Engineer: Which surface of the target does the binder cover?

Analyst: An exposed strand and the helix beside it, on a phosphotyrosine protein phosphatase I domain-containing protein from Bacteroidota. The 63-residue minibinder lays its fourth strand along the target's strand and rests its helix against the target's helix. Every structure and binding effect here is a computer prediction, not a measurement.

Engineer: The target sequence is: MSALKIIFLCSGDQLCRGLIAQNILRAIDEKLEVYTSGIPPLCALSGERTDAMKKLGYEIDADGLKPFDEYLDVEFDYLITLSHGVRDQLKKYPCNYKMKLHMEFTDFCVGETTEPDALELFRKIRDEIENELGYFYYHILNSA

The starting binder, our first working design, is: QIYKEYDDKREYYFYNKKGRYGYLILEYDKNTGDLDVYISAESSPKYFKEIYEFLSEVLKEYQ

The predicted pose of the binder on its target:
Amino acid sequence: MSALKIIFLCSGDQLCRGLIAQNILRAIDEKLEVYTSGIPPLCALSGERTDAMKKLGYEIDADGLKPFDEYLDVEFDYLITLSHGVRDQLKKYPCNYKMKLHMEFTDFCVGETTEPDALELFRKIRDEIENELGYFYYHILNSA
Amino acid sequence: QIYKEYDDKREYYFYNKKGRYGYLILEYDKNTGDLDVYISAESSPKYFKEIYEFLSEVLKEYQ
Repeated sequence: MSALKIIFLCSGDQLCRGLIAQNILRAIDEKLEVYTSGIPPLCALSGERTDAMKKLGYEIDADGLKPFDEYLDVEFDYLITLSHGVRDQLKKYPCNYKMKLHMEFTDFCVGETTEPDALELFRKIRDEIENELGYFYYHILNSA
Repeated sequence: QIYKEYDDKREYYFYNKKGRYGYLILEYDKNTGDLDVYISAESSPKYFKEIYEFLSEVLKEYQ
């Protein structure tokens, strides 16, 4: 049985939710092939966002991120969009998937919070993602 | 739950005493076989459990 291929798509300036989701899903089942990318083009992660994710124990490889244009020939089992803007922009890309799913999570806006409040916001966002992905995995991915 | 059904689109709305707490929308393109699913719910663990359980059952109709 071949591994399922799953990609999380974010806005290129809001990659944190996709990276958190990728880490969570990989921890649930390491046999999954999980990717994260963004449209429009990838932007650098801020230091404060990177620090918050590391404090939650997540692996961050911003230099290894690839633009979505490099995934157009990949046949994904699941393509998961994490923001409304990405969902609309995805129509412009000739990509391949068996199922596209949209998941809506709390957005983290630059300049809205101080650094201590940023970590608490990331914990809240992590808990939202972990909860939904747990049910997605159990009922959809693992039950097939 | 209350739902609506149109040609290639199904809309399911989930309610409790306080009102609508979530939705599940499926758009199926019979020509391409593409299935687009949209899920939203208020931040409560049990709401996503209910919606994903329901989605699992509905997906059997697209196999």

Analyst: Binder residues run to 63, and every target residue we discuss is numbered 87 or higher. Each variant is built on the working design, the best so far, and compared with it.

Engineer: What happens with p.Leu35Gln + p.Ser44Thr + p.Tyr52Leu + p.Leu55Phe?

Analyst: Predicted affinity decreases sharply, and no reliable complex emerges. In the starting binder, Tyr52 hydrogen-bonds to target Glu132 and lies against Tyr135, Phe136, His139 and Ile140, while Leu55 also meets Ile140. Leucine cannot make that hydrogen bond, and phenylalanine may crowd the helices, but the replacements at strand position 35 and loop position 44 could also contribute.

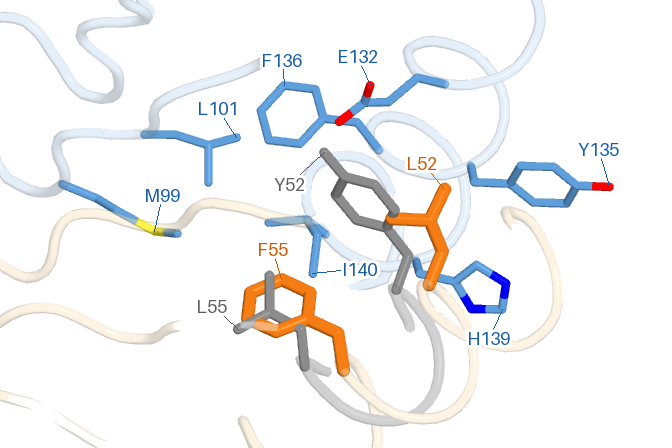
Binder p.Tyr52Leu + p.Leu55Phe overlaid on the earlier pose near target Glu132, Tyr135 and Ile140, with old side chains gray, new ones orange and target residues blue. In every panel, a dashed line is a polar contact in that particular model; the discussion ignores those that don't recur across predictions.

Engineer: And p.Ser56Leu alone?

Analyst: It is predicted to be very harmful. Ser56, in the binder's helix, touches target His139 and hydrogen-bonds to its backbone. Leucine adds bulk and has no hydroxyl, either of which might explain why the binder finds no convincing placement.

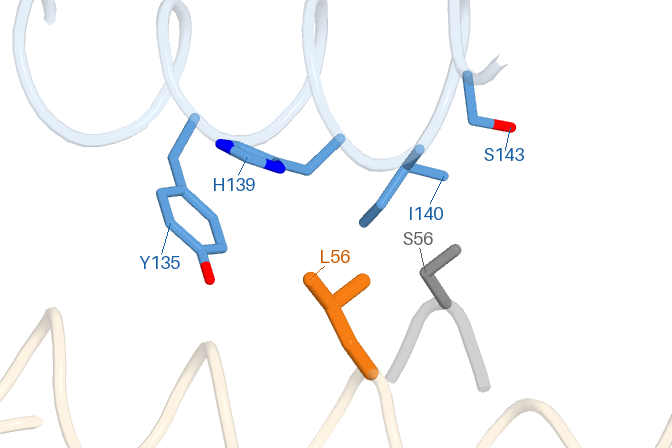
Binder p.Ser56Leu near target His139, Ile140 and Ser143.

Engineer: What about p.Ser56Tyr?

Analyst: This is expected to be a much weaker binder, again without a dependable pose. Tyrosine has a hydroxyl, but at the far end of a rigid ring, probably out of place for serine's bond to target His139.

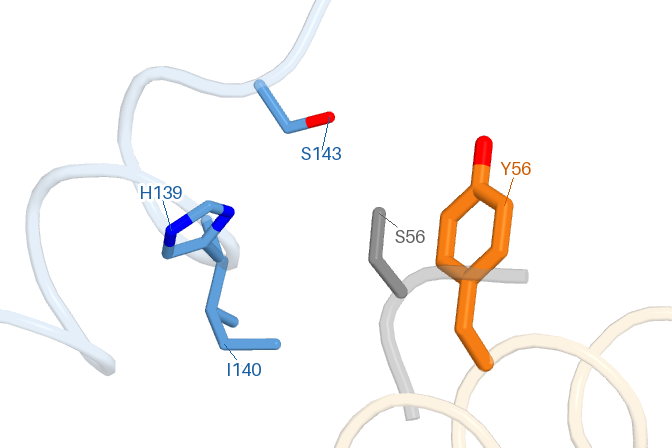
Binder p.Ser56Tyr near target His139, Ile140 and Ser143.

Engineer: How does p.Ser43Lys fare?

Analyst: Predicted affinity increases, and this becomes the working design. Neither serine nor lysine at this loop position holds a consistent contact with the target, so the contacts do not explain the gain.

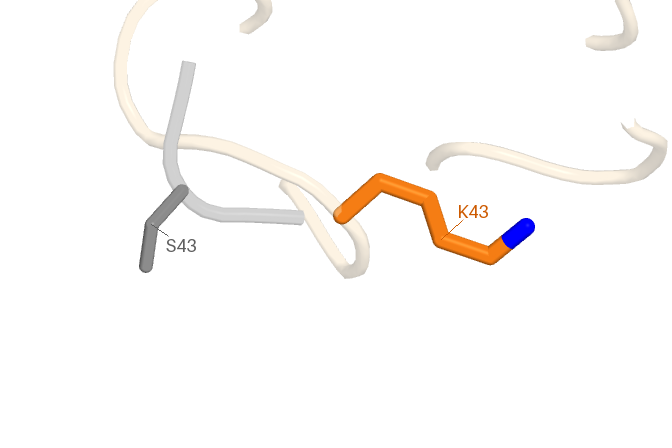
Binder p.Ser43Lys, with the old binder overlaid on the new pose and no target residue near enough to draw.

Engineer: With Lys43 in place, what does p.Leu55Ile do?

Analyst: It is predicted to destabilize the complex severely. Both isomers touch target Ile140, so no lost contact accounts for it. Isoleucine branches closer to the backbone, which may suit the binder's helix or its packing less well.

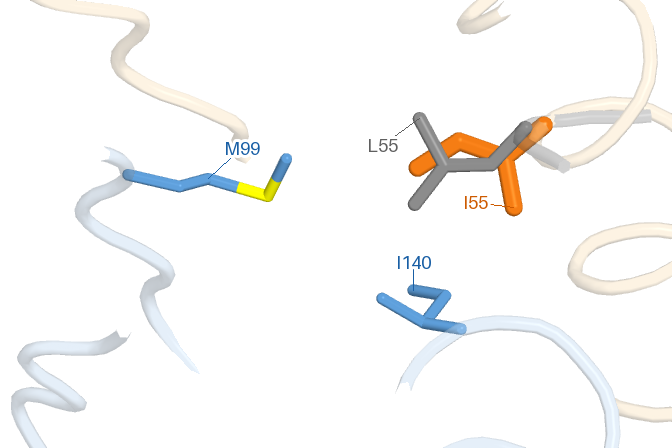
Binder p.Leu55Ile near target Met99 and Ile140.

Engineer: Take p.Val37Gln + p.Pro45Lys + p.Glu53Tyr.

Analyst: The variant underperforms badly in silico, with no trustworthy pose. Val37, in the binder's pairing strand, nestles against target Met99 and Leu101, a greasy patch that polar glutamine probably suits poorly. However, Pro45 by target Asn131 and Glu53 against His139 change too, so the cause is unresolved.

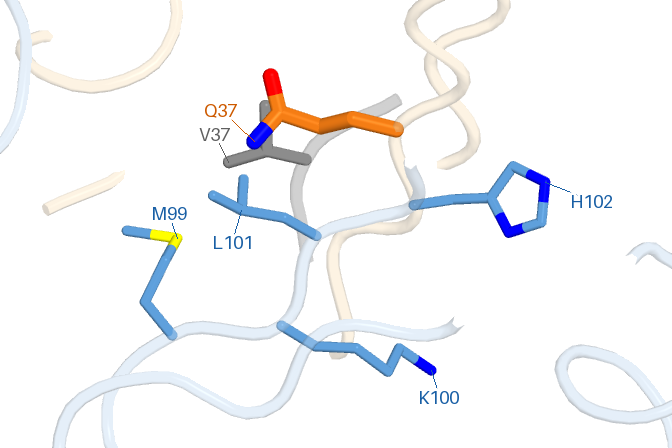
Binder p.Val37Gln near target Met99, Lys100, Leu101 and His102.

Engineer: And p.Asp34Leu + p.Asp36Asn + p.Ile39Val, all in that strand?

Analyst: Predicted affinity decreases. Leu34 still rests on target Tyr97, and position 39 only grazes the target either way. Neutral Asn36 stays against target Lys100 but loses aspartate's salt bridge to it and the hydrogen bond to Tyr97. That is a plausible cause, though not an isolated one.

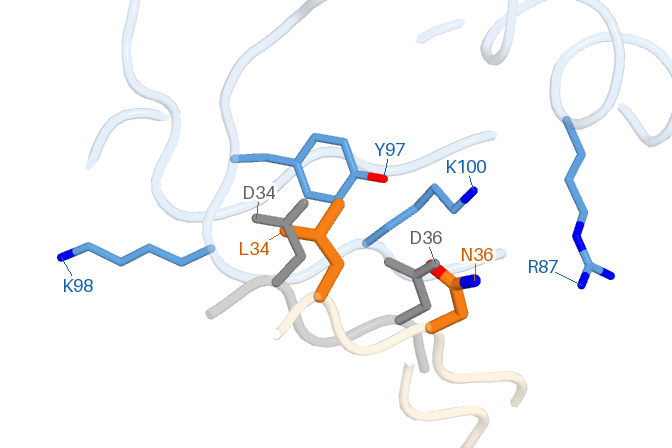
Binder p.Asp34Leu + p.Asp36Asn near target Tyr97, Lys98 and Lys100.

Engineer: What comes of p.Tyr23Ile + p.Pro45Asp + p.Phe48Leu?

Analyst: Together they are predicted to stabilize the complex, and all are carried forward. In the binder's helix, Pro45 offered a backbone hydrogen bond to target Asn131, whereas Asp45 bonds to both Asn131 and Tyr135. Leu48 keeps phenylalanine's contacts with Glu132 and Tyr135 and adds Asn131. Position 23 has no regular target contact.

Elsewhere, binder Tyr38 and Ile39 engage target His102, and Lys43 bonds to the backbone of Glu104. The binder may be seating more snugly, but no single replacement can take the credit.

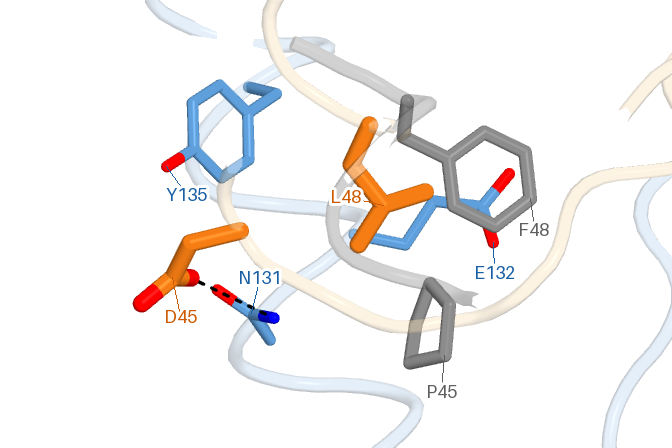
Binder p.Pro45Asp + p.Phe48Leu near target Asn131, Glu132 and Tyr135.

Engineer: How about p.Asp34Arg + p.Leu35Ile + p.Ser40Asp + p.Ala41Val?

Analyst: This is expected to be a stronger binder and becomes the working design. Asp34 simply leaned on target Tyr97. Arg34, long and rich in hydrogen-bond donors, also bonds to Asn96 and the backbones of Cys95 and Tyr97. Ile35 gives up contact with Met99 but extends the backbone pairing from Lys100 to Lys98.

Further along the strand, Asp40 now meets target Glu104 and Val41 brushes Glu132. Binder Ile39 gains Leu101, while Lys43 loses a backbone bond to Asn131. The gain may reflect a better-anchored strand, and it belongs to the set.

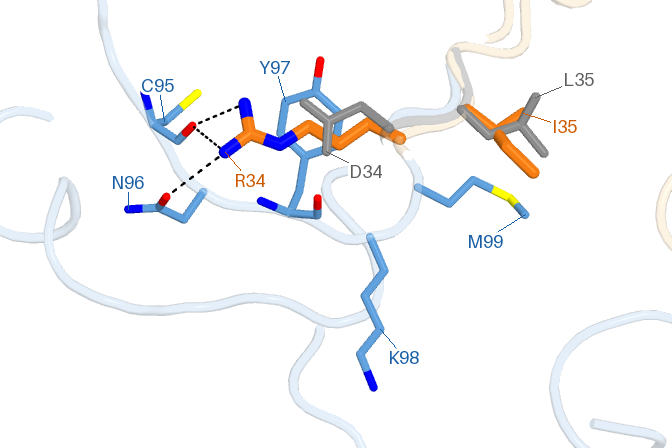
Binder p.Asp34Arg + p.Leu35Ile near target Cys95, Asn96, Tyr97 and Lys98.

Engineer: What does p.Glu5Val + p.Tyr38Phe + p.Ile51Val give?

Analyst: Predicted affinity is essentially unchanged, so the working design stays. Positions 5 and 51 have no lasting target contact, and Phe38 lies against target Arg87 and His102 just as tyrosine does.

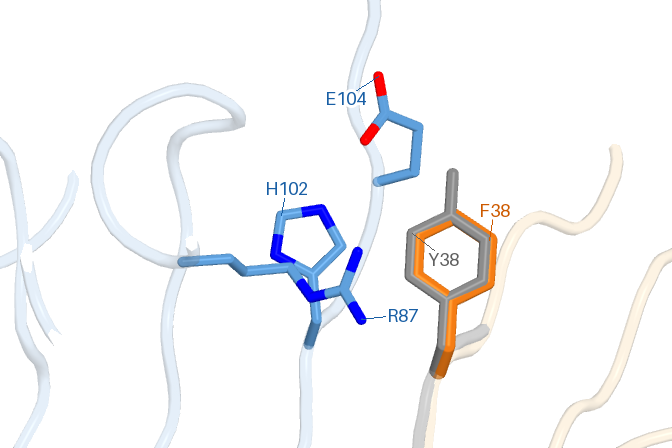
Binder p.Tyr38Phe near target Arg87, His102 and Glu104.

Engineer: And p.Arg34Glu + p.Lys49Glu + p.Leu55Tyr?

Analyst: The combination is predicted to be very harmful, leaving no credible pose. Glutamate cannot donate Arg34's hydrogen bonds to the target's loop backbone. The variant also reverses the charge of Lys49, which lies on target Tyr135, and puts a large ring where Leu55 meets Ile140. Any of these could be responsible.

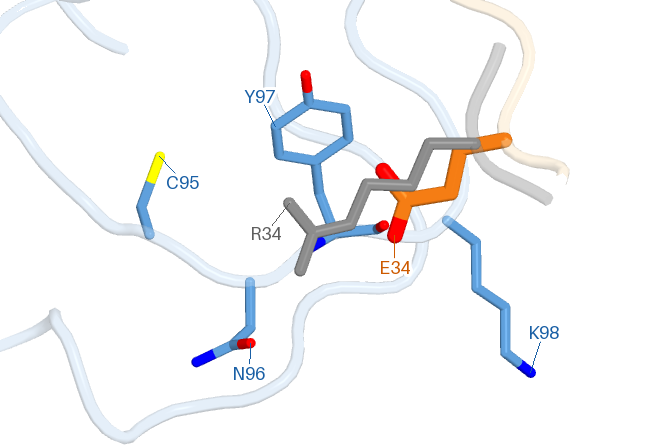
Binder p.Arg34Glu overlaid on the earlier pose near target Cys95, Asn96 and Tyr97.

Engineer: What if the only replacement is p.Tyr38Pro?

Analyst: It underperforms in silico. Proline loses the ring's contact with target His102 and scarcely reaches Arg87. Along the strand, binder Arg34, Asp36 and Val37 each shed a contact, despite gains that include a salt bridge from Asp40 to target Arg87. Proline's constrained backbone probably distorts the pairing strand.

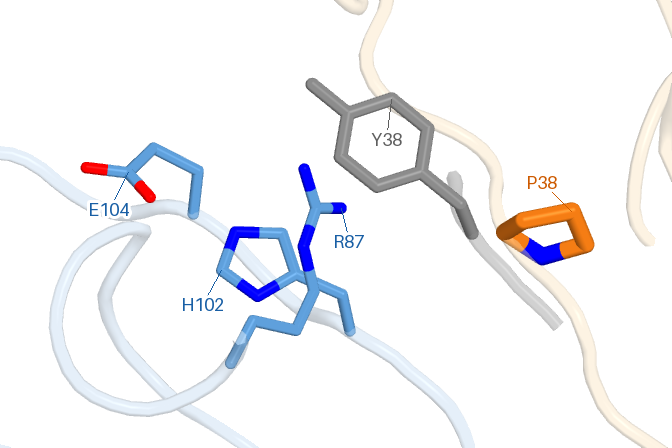
Binder p.Tyr38Pro near target Arg87, His102 and Glu104.

Engineer: How does p.Ser56Glu compare?

Analyst: It is predicted to be harmless, but brings no clear gain and is not kept. Glutamate touches target His139 and hydrogen-bonds to it, replacing serine's bond to the backbone. Size alone therefore seems not to explain the leucine and tyrosine results, since a longer side chain fits when it is flexible and polar.

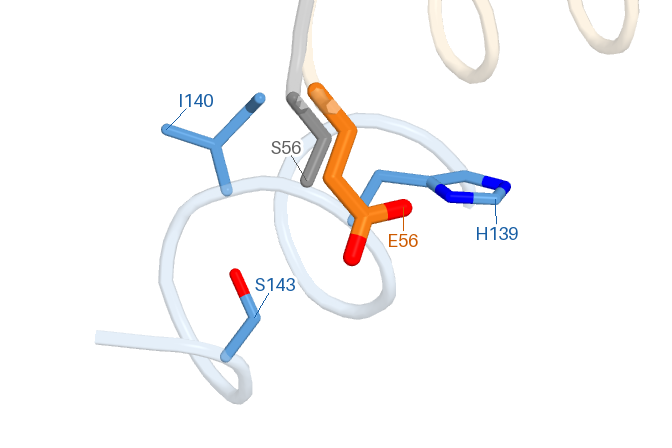
Binder p.Ser56Glu near target His139, Ile140 and Ser143.

Engineer: Consider p.Lys43Glu + p.Leu48Gln + p.Tyr52Glu + p.Leu55Met.

Analyst: Predicted affinity decreases steeply, and the binding mode becomes uncertain. In the working design, Lys43 forms a salt bridge with target Glu132, and Tyr52 hydrogen-bonds to that same residue. Glutamates at both positions would likely repel it. Nonpolar packing on the target's helix also changes at 48 and 55, so charge may be only part of the problem.

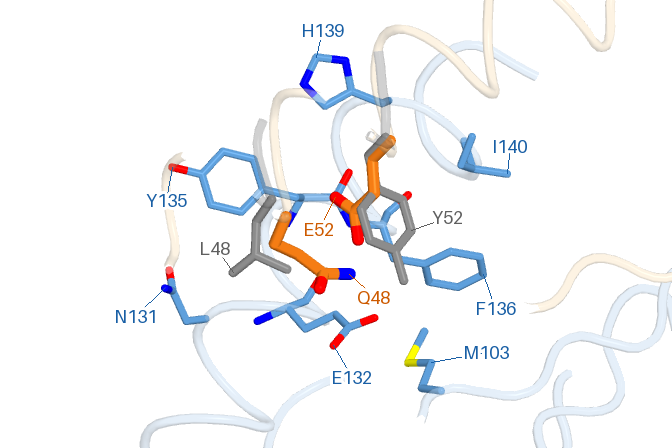
Binder p.Leu48Gln + p.Tyr52Glu overlaid on the earlier pose near target Glu132, Tyr135 and Phe136.

Engineer: And p.Tyr38Pro + p.Asp45Glu + p.Leu48Phe?

Analyst: This is expected to be a far weaker binder. Pro38 again loses target His102, and binder Val37 loses its backbone bond there. Glu45, slightly longer than aspartate, no longer bonds to target Asn131 or Tyr135, while Phe48 touches the same residues as leucine. The drop exceeds that with proline alone, suggesting an added cost from one or both helix replacements.

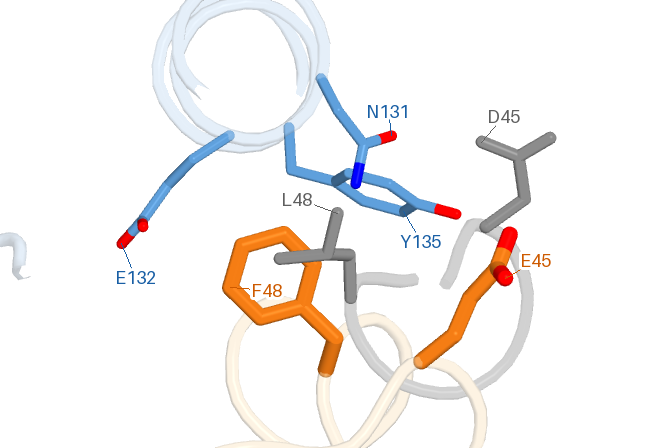
Binder p.Asp45Glu + p.Leu48Phe near target Asn131, Glu132 and Tyr135.

Engineer: What about p.Tyr38Phe by itself?

Analyst: It performs about equally in silico, and Tyr38 stays. The ring still sits against target Arg87 and His102, so the hydroxyl appears dispensable.

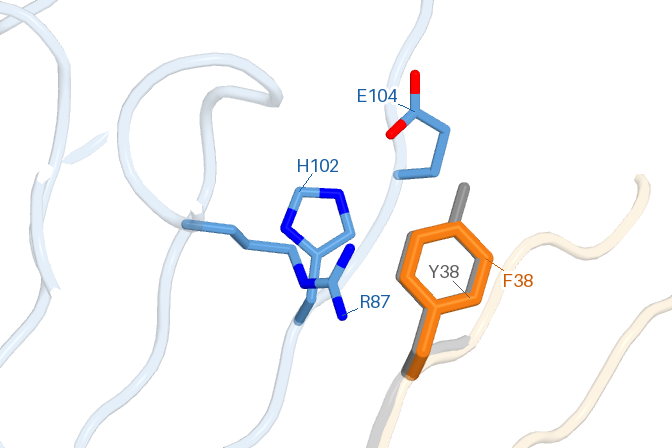
Binder p.Tyr38Phe near target Arg87, His102 and Glu104.

Engineer: How does p.Ile2Glu + p.Arg10Lys + p.Lys18Asn + p.Ser56Glu do?

Analyst: The set is predicted to be neutral and is not adopted. Positions 2, 10 and 18 make no sustained target contact before or after, and Glu56 again hydrogen-bonds to target His139.

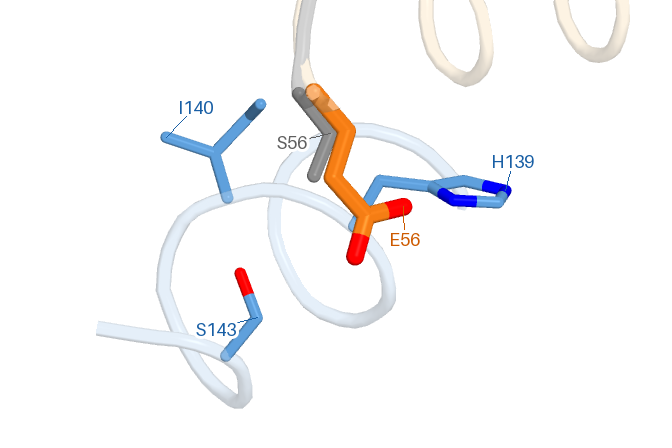
Binder p.Ser56Glu near target His139, Ile140 and Ser143.

Engineer: And p.Leu55Asn?

Analyst: It is predicted to destabilize the complex. Asparagine still touches target Ile140, but a polar amide is probably a poorer partner for it, and binder Ile39 loses contact with target Leu101. Since nonpolar isoleucine also fared badly here, leucine's shape seems to matter as well as its greasiness.

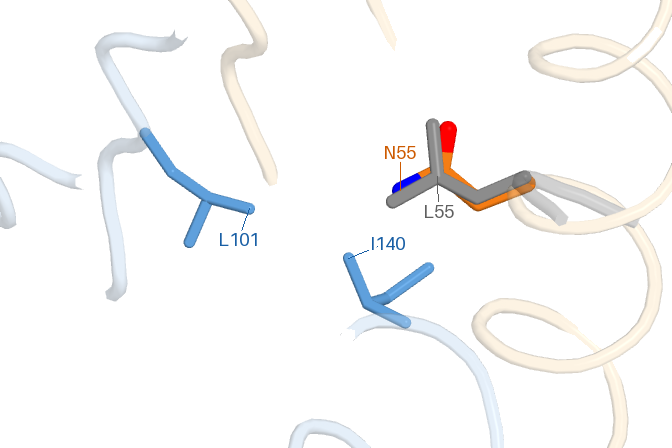
Binder p.Leu55Asn near target Leu101 and Ile140.

Engineer: What happens with p.Lys43Leu + p.Leu48Phe + p.Leu55Arg?

Analyst: The variant underperforms heavily in silico and yields no well-defined complex. Leu43 cannot supply lysine's salt bridge to target Glu132, Phe48 adds bulk by Tyr135, and Arg55 brings charge to nonpolar Ile140. Their separate costs are unknown.

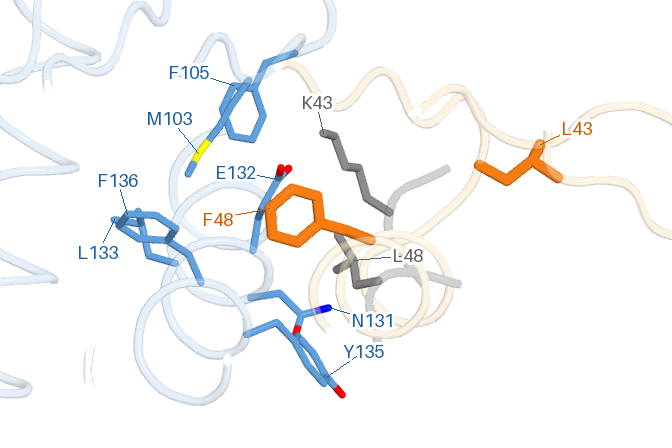
Binder p.Lys43Leu + p.Leu48Phe overlaid on the earlier pose near target Phe105, Glu132 and Tyr135.

Engineer: Which design comes out best overall?

Analyst: The one carrying p.Tyr23Ile + p.Asp34Arg + p.Leu35Ile + p.Ser40Asp + p.Ala41Val + p.Ser43Lys + p.Pro45Asp + p.Phe48Leu. It far outperforms the starting binder in silico, with a confidently predicted interface.

Its sequence is: QIYKEYDDKREYYFYNKKGRYGILILEYDKNTGRIDVYIDVEKSDKYLKEIYEFLSEVLKEYQ

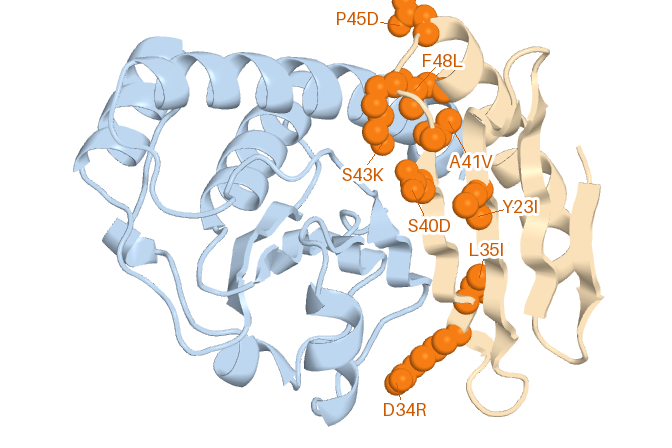
The whole final complex, with the target pale blue, the binder pale orange and side chains that differ from the start as orange spheres.

Engineer: So what does this target want from a binder?

Analyst: The predictions favor a regular strand whose backbone at 35, 37 and 39 pairs with the target from Lys98 to Glu104. Along it, they favor Arg34 donating hydrogen bonds to the target's loop, acidic Asp36 by Lys100, nonpolar Val37 on Met99 and Leu101, and an aromatic ring at 38 against Arg87 and His102.

Against the target's helix, they favor positive Lys43 near Glu132, short acidic Asp45 by Asn131 and Tyr135, and Leu48 and Tyr52 for packing. Position 55 does best as leucine against Ile140, and 56 as serine or glutamate bonding to His139. The preferences at 38, 43, 55 and 56 draw on single replacements, while the others are inferred from contacts and combined changes.

The predictions argue against proline at 38, leucine or tyrosine at 56, replacing Leu55 and, less certainly, negative charge facing target Glu132.